# Designing a minibinder against a bacterial DUF2004 protein

A phenylalanine on a glutamate-rich loop marks this site on the target, a bacterial DUF2004 domain-containing protein. Nearby lie a helix, strands carrying more acidic side chains, and the end of the chain.

Target sequence: MVSNADEIAKREKAARAAIRHAFGTEEDEFGATLFVSHHIDEIDANYWQAHLGSNKPEPVQILDLLELRSHWGDDGDDGIEVFDFTLPDSVTDYVLSVRFDEAGEVEDISMES

Starting minibinder, 90 residues: SEELIREFPSPEGRRIARILLENSDKFPFAKFYVRNVVELYDAVPKARKLVNEFLRFLQESKEYDEETRRKYRKLTRLLRKALREVRRAR

This is the structural model for those sequences.
């Protein structure tokens, strides 16, 4: 039997993979692609320098910097349907949100506030 | 901006764009959906109900509290799903 913690870890890994694969695709217009383009424009270069060693980050570096902030679901705070990722040190109030369907597959990726 | 609104040739497309832009202070992401919501409205008559529901929601909401944010997230997810279906059918 797979524990809830094991399923959470599996889904976090799947969510990060889905984010990376979606980036730059037409279907990701409101997801990882928007998250990267928005934050490159809005965050001071000194943040990128401090966290990535570069004042001009590549998109993949920004995606690799994402931290899981929370997971939740339609039934409550400990659900595993939605995984919200964001950037370190609370530099943004936005999250990159990954939703799983009933089959455990990624259904949607979106930038949310 | 008025420049984006002028891109739409029909009065209905311009009305939709104006509603989204006018509510972007309350709903920061509404501005990102302007072209896509107009596209959805034009492409699929059955999607017009969803678009009209979304526009009505934006116009009637008074503040971006937690309940409003959850409903906004749900409506925009439905819009994204509908848009993907339309584009795949082309």
């Amino acid at each position: 039997m797979v524990s809830n913690a094991d399923e959470i870890a599996k889904r976090e890994k799947a969510a990060r993979a889905a984010i990376r694969h979606a980036f730059g695709t037409e279907e990701d217009e409101f997801g990882a692609t928007l998250f990267v383009s928005h934050h490159i424009d809005e965050i001071d270069a000194n943040y990128w320098q401090a966290h990535l060693g570069s004042n001009k980050p590549e998109p993949v570096q920004i995606l690799d910097l994402l931290e899981l902030r929370s997971h939740w679901g339609d039934d409550g705070d400990d659900g595993i349907e939605v995984f919200d990722f964001t950037l370190p040190d609370s530099v943004t109030d936005y999250v990159l949100s990954v939703r799983f369907d009933e089959a455990g597959e990624v259904e949607d990726i979106s930038m949310e506030s | 901006s008025e420049e984006l609104i002028r891109e739409f040739p029909s009065p209905e497309g311009r009305r939709i764009a104006r509603i989204l832009l006018e509510n972007s202070d309350k709903f920061p992401f509404a501005k990102f959906y302007v072209r896509n919501v107009v596209e959805l409205y034009d492409a699929v008559p059955k999607a017009r109900k969803l678009v009209n529901e979304f526009l009505r929601f934006l116009q009637e909401s008074k503040e971006y509290d937690e309940e409003t944010r959850r409903k906004y997230r749900k409506l925009t997810r439905l819009l994204r799903k509908a848009l993907r279906e339309v584009r795949r059918a082309r």

That phenylalanine is target F30, and the binder meets it with both helix 3 and helix 5. Every structure and effect described here is computed, and none has been confirmed by experiment.

## Around target F30

The first design changes binder R80→H, in helix 5, and the predicted effect is strongly negative. In the starting design, R80 lies against target F30, forms salt bridges with D108 and E112, and hydrogen-bonds to S110. With histidine, the binder cannot be placed reliably on the target, so there are no new contacts to read. Histidine is shorter and mostly uncharged, which probably leaves it unable to serve this acidic patch.

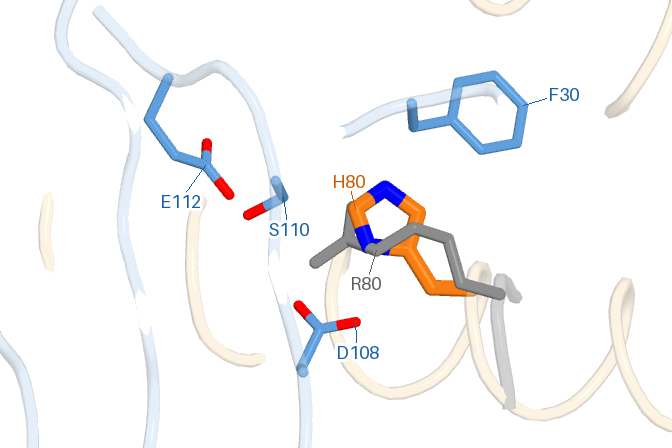
Binder R80→H beside target F30, D108, S110 and E112, with the old side chain in gray, the new one in orange and target residues in blue. Throughout, dashed lines are the polar contacts of just the one model drawn; the text follows the consensus of the predictions, so the two can differ.

Binder Y33→L, in helix 3, is expected to hurt. The tyrosine rests against target F30, whereas leucine finds no lasting partner. Binder F29, a turn away, also loses its contacts with target Y94, M111 and E112. This suggests that the ring at position 33 helps seat the neighbouring stretch of helix as well as covering F30.

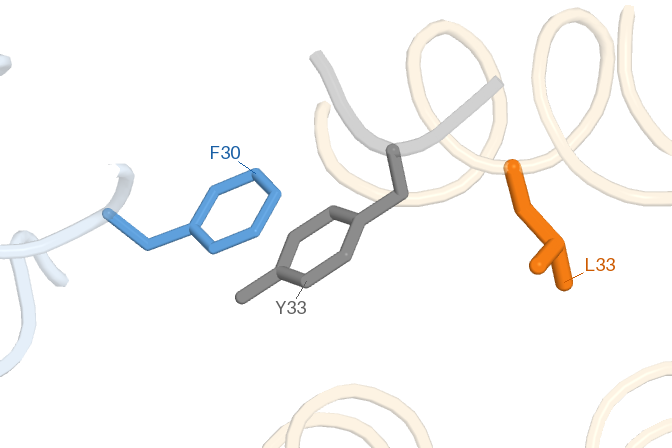
Binder Y33→L, shown with target F30.

With binder R80→I, predicted binding is weaker. Isoleucine keeps the nonpolar contact with target F30 but has no group that can bond to D108, S110 or E112. Elsewhere, binder Y64 and R84 gain hydrogen bonds to the target backbone, while binder F29 loses target Y94 and E112, and binder N36 loses its hydrogen bond to target E29. Covering F30 appears to be only part of the arginine's job. The starting sequence remains the best design so far.

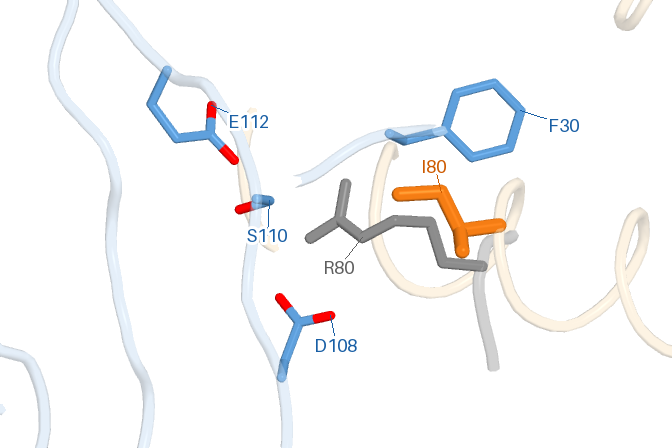
Binder R80→I among target F30, D108, S110 and E112.

## From the target helix to the chain end

Binder F32→Y, in helix 3, is expected to help. Either ring sits against L34 in the target helix, and the added hydroxyl makes no new bond in this model, so the contacts do not explain the gain. Y32 is carried forward in the best design so far.

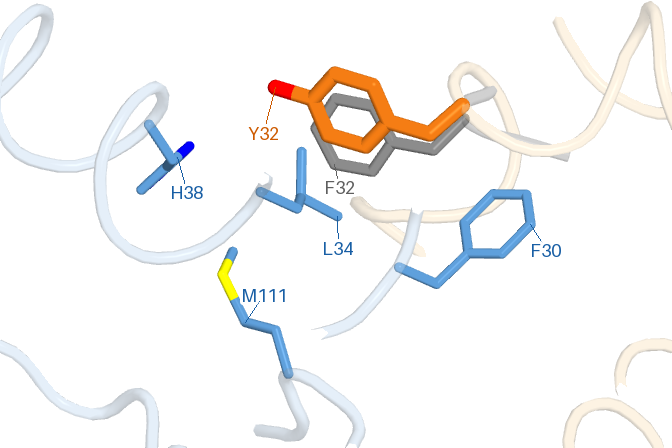
Binder F32→Y near target F30, L34, H38 and M111.

The design with R69→E, in binder helix 5, is expected to be a weaker binder. The arginine hydrogen-bonds to the backbone of S113, the last residue of the target chain, while glutamate only grazes that residue. A carboxylate cannot donate such a bond, and its negative charge may also be unwelcome near an acidic surface. Binder R69 stays.

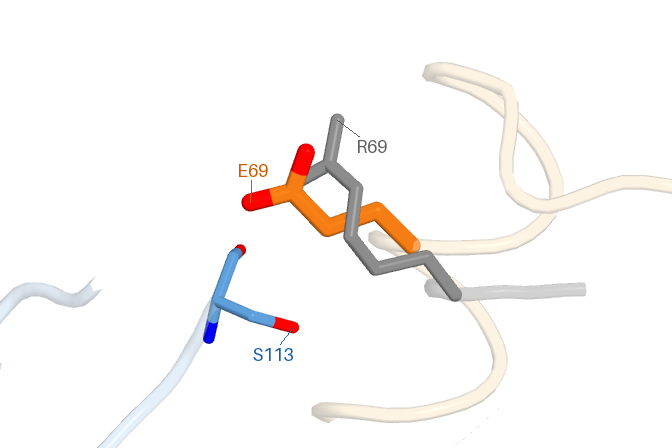
Binder R69→E next to target S113.

Binder Y33→F is predicted to be harmless, with no clear benefit. Phenylalanine meets target F30 just as tyrosine does. Binder R70 gains contact with target W72 and binder R77 with target D108, while binder R73 comes near the like-charged target R69 and binder R80 loses its hydrogen bond to target S110. Set beside the leucine result, this suggests that position 33 needs the aromatic ring more than the hydroxyl. Y33 is retained.

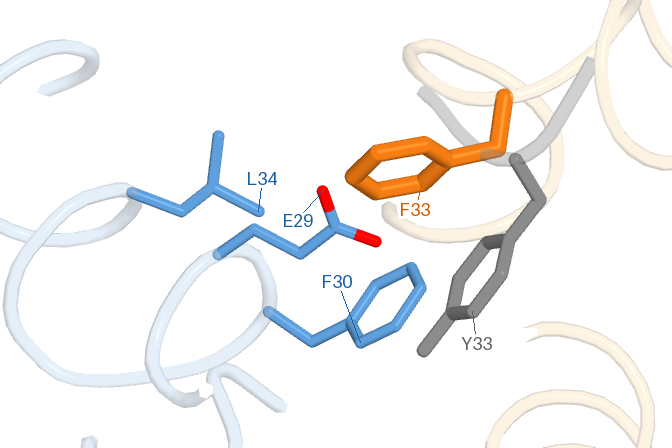
Binder Y33→F with target E29, F30 and L34.

For binder F29→T, in helix 3, the predicted effect is strongly positive. Phenylalanine touches target Y94, M111, E112 and S113, and the much smaller threonine keeps only Y94. Other parts of the binder gain, however: Y32 now hydrogen-bonds to target H38, R77 meets target D108, and L83 reaches target F30. One reading is that the bulky ring holds the binder in a less favorable position, so a side chain that touches more of the target need not fit better. T29 joins Y32 in the best design so far.

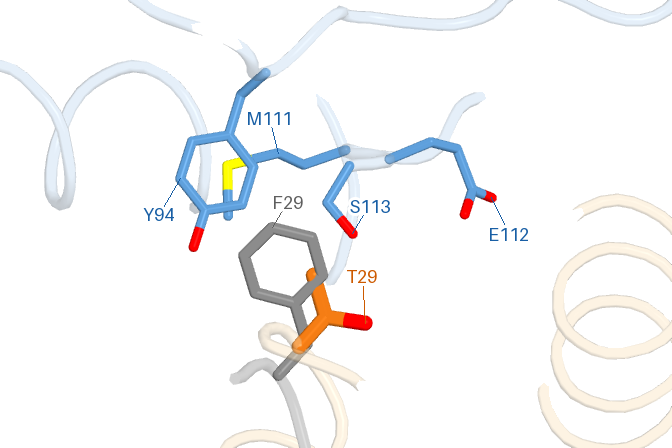
Binder F29→T beside target Y94, M111, E112 and S113.

## The target loop and its neighbouring acidic strand

On this new background, binder R80→V is predicted to be harmful. Valine still touches target F30, but the salt bridges to D108 and E112 and the contacts with S110 disappear. Binder R84 trades its salt bridge with target D108 for a hydrogen bond to the backbone of target E27, and binder L83 leaves F30. As with isoleucine, a branched hydrocarbon seems a poor substitute for a long, charged side chain, and R80 stays.

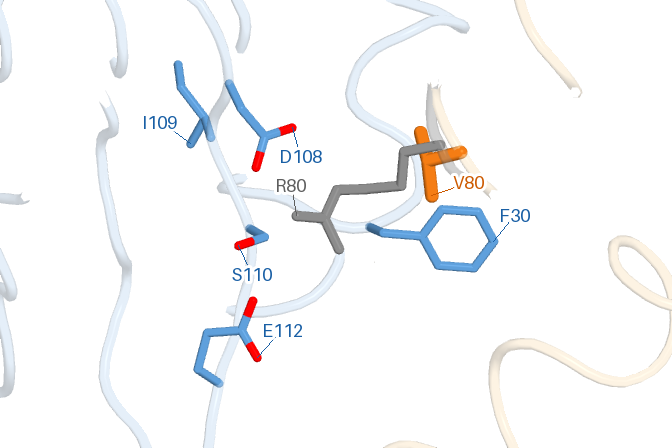
Binder R80→V among target F30, D108, I109, S110 and E112.

Predicted binding is stronger with N36→A, in binder helix 3. Asparagine hydrogen-bonds to target E29 and lies against target F30, and alanine keeps only the F30 contact. Binder R77 and L83 also lose their contacts with target D108 and F30, respectively, so the contacts alone do not account for the improvement. Alanine favors helices and spares the cost of burying a polar amide beside an aromatic ring, either of which might outweigh the lost bond. The best design so far now carries T29, Y32 and A36.

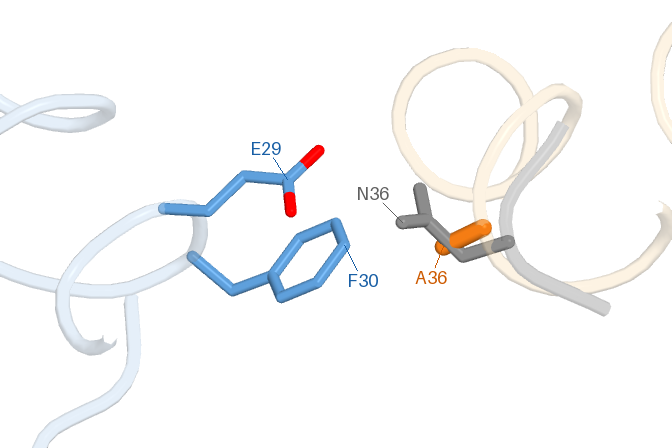
Binder N36→A next to target E29 and F30.

## The patch at target L34, H38 and M111

Reversing an earlier change, binder Y32→F leaves predicted binding about the same. Tyrosine rests on target L34 and M111 and hydrogen-bonds to H38, while phenylalanine touches the same residues without that bond. The earlier advantage of tyrosine is therefore not seen alongside T29 and A36, a sign that the value of a change can depend on its neighbours. Y32 is kept.

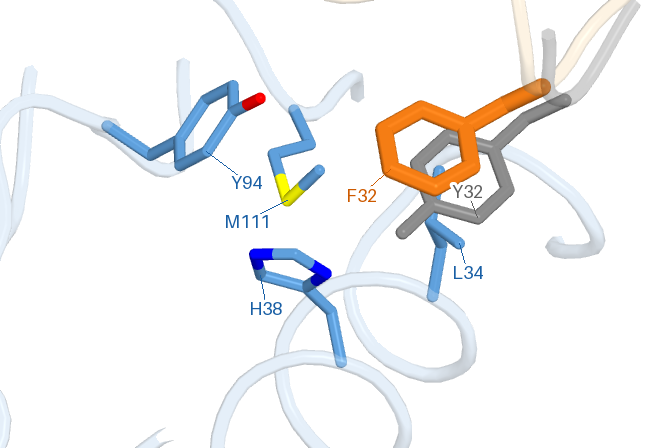
Binder Y32→F with target L34, H38, Y94 and M111.

Binder Y32→M is expected to neither help nor hurt. Methionine gives up the hydrogen bond to target H38, yet its flexible, nonpolar chain lies against L34, H38 and M111. On this background the patch apparently does not require an aromatic ring.

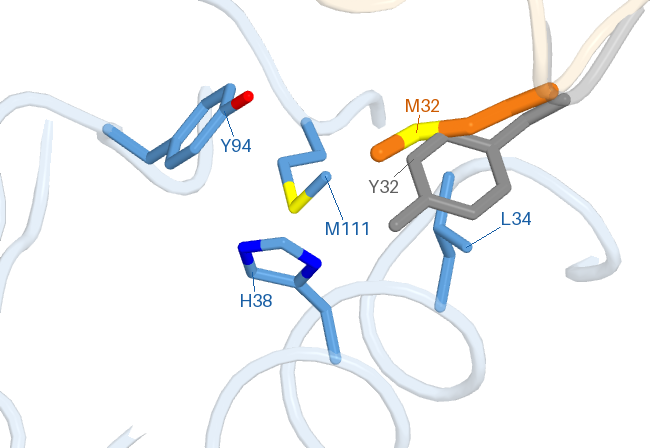
Binder Y32→M, shown with target L34, H38, Y94 and M111.

The predicted effect of binder Y32→H is neutral. The smaller, more polar ring retains target L34 but loses M111 and the hydrogen bond to H38. Contact with L34 is what every residue tried here has in common, and the rest appears dispensable. The best design so far still has Y32.

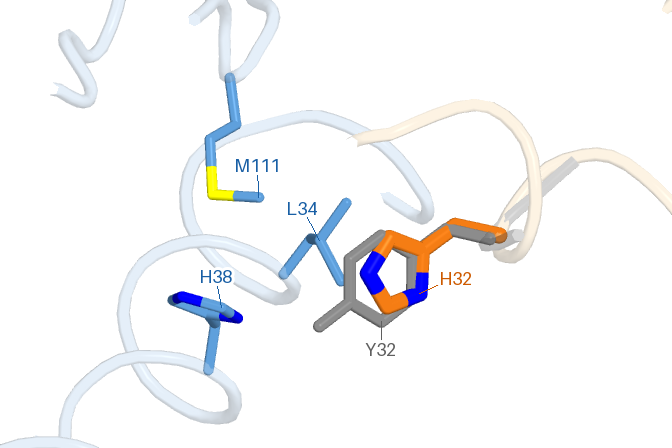
Binder Y32→H near target L34, H38 and M111.

## The arginine-rich face of binder helix 5

Binder R70→D makes no clear difference to predicted binding. The arginine only brushes target D74, and aspartate has no consistent target partner. Binder R73 gains a hydrogen bond to the backbone of target S113, and binder R87 gains contact with target E26. Position 70 probably lies too far toward the rim for even a charge reversal to count, unlike its neighbour at position 69. The change is not carried forward.

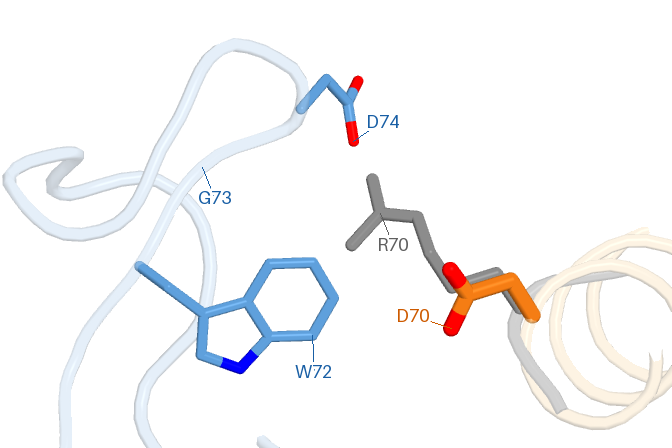
Binder R70→D beside target W72, G73 and D74.

Binder R73→K is predicted to be harmless, though no better. Arginine both touches target E112 and forms a salt bridge with it, whereas lysine stays in contact without the bridge. That particular pairing seems to add little, or the retained positive charge may be enough. R73 remains.

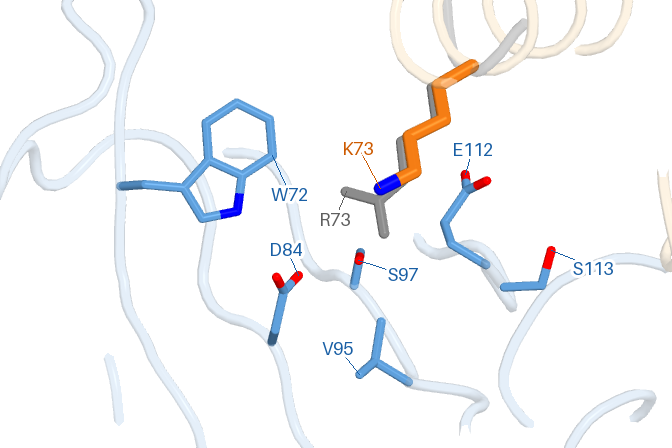
Binder R73→K among target W72, D84, V95, S97, E112 and S113.

The design with binder R70→K is expected to bind about as well as the best design so far. The faint contact with target D74 goes, and lysine settles on nothing in its place. Tolerance of either charge supports the view that this position is peripheral, and R70 is left as it is.

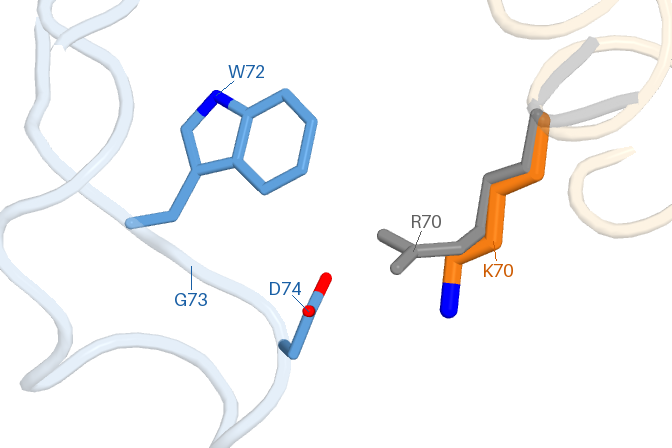
Binder R70→K with target W72, G73 and D74.

Binder R80→A is expected to hurt. Alanine scarcely reaches target F30 and loses D108, S110 and E112 altogether. New contacts from binder R70 to target W72 and from binder R77 to target D108 do not make up the loss. Every replacement tried here fares worse, plausibly because only arginine among them combines a long stem for F30 with a charged tip for the acidic strand. R80 is kept.

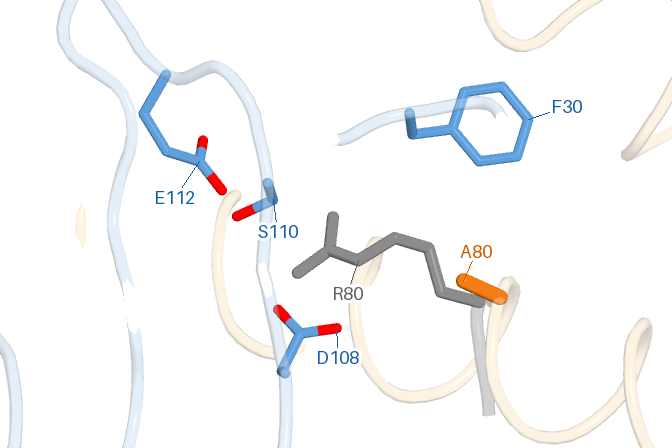
Binder R80→A beside target F30, D108, S110 and E112.

With binder R84→N, predicted binding is essentially unchanged. Asparagine keeps the contact with target E27 but drops the salt bridge to target D108. Binder R80 also loses its salt bridge to target E112 and its close packing against S110, while binder R77 gains target D108 and binder R87 gains target E26. The charged network seems able to absorb some rearrangement while R80 is present. The change is not adopted.

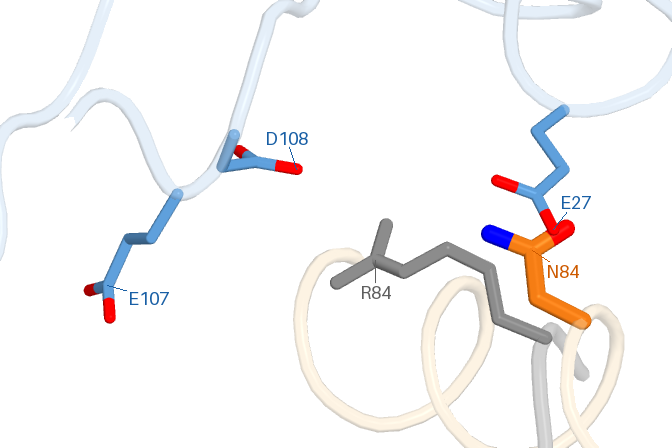
Binder R84→N near target E27, E107 and D108.

## The whole interface

The best design overall is F29→T + F32→Y + N36→A. It is expected to be a much stronger binder than the start, and its interface is modelled with confidence.

Final sequence: SEELIREFPSPEGRRIARILLENSDKFPTAKYYVRAVVELYDAVPKARKLVNEFLRFLQESKEYDEETRRKYRKLTRLLRKALREVRRAR

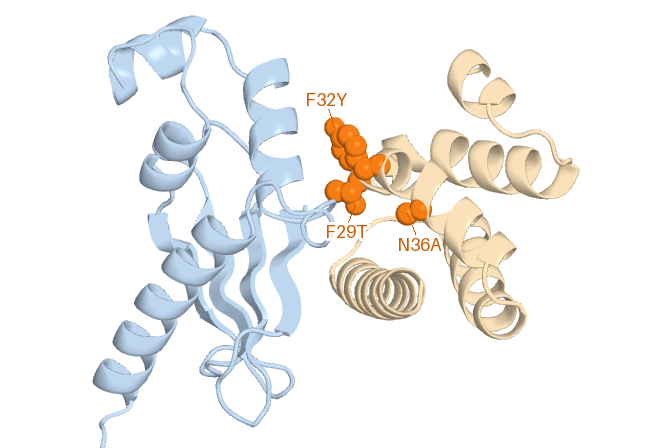
The final complex, with the target in pale blue, the binder in pale orange and the side chains that differ from the start as orange spheres.

The predictions favor a binder that surrounds target F30 and answers the nearby acidic residues with positive charge. On helix 5, the clearest preference is for arginine at binder position 80, spanning target F30, D108, S110 and E112. Binder R73, R84, R87 and R88 pair with target E112, D108, E29 and E27, respectively. Lysine serves equally well at 73 and asparagine at 84, while 87 and 88 are untested. Position 70 accepts either charge.

On binder helix 3, the predictions favor an aromatic ring at position 33 and a small alanine at 36, both against target F30, along with a compact threonine at 29 beside target Y94. Position 32 is permissive in the final setting, where tyrosine, phenylalanine, methionine and histidine all reach target L34.

The binder residues that the predictions disfavor are histidine or an aliphatic side chain at 80, leucine at 33, glutamate at 69, asparagine at 36 and a bulky phenylalanine at 29.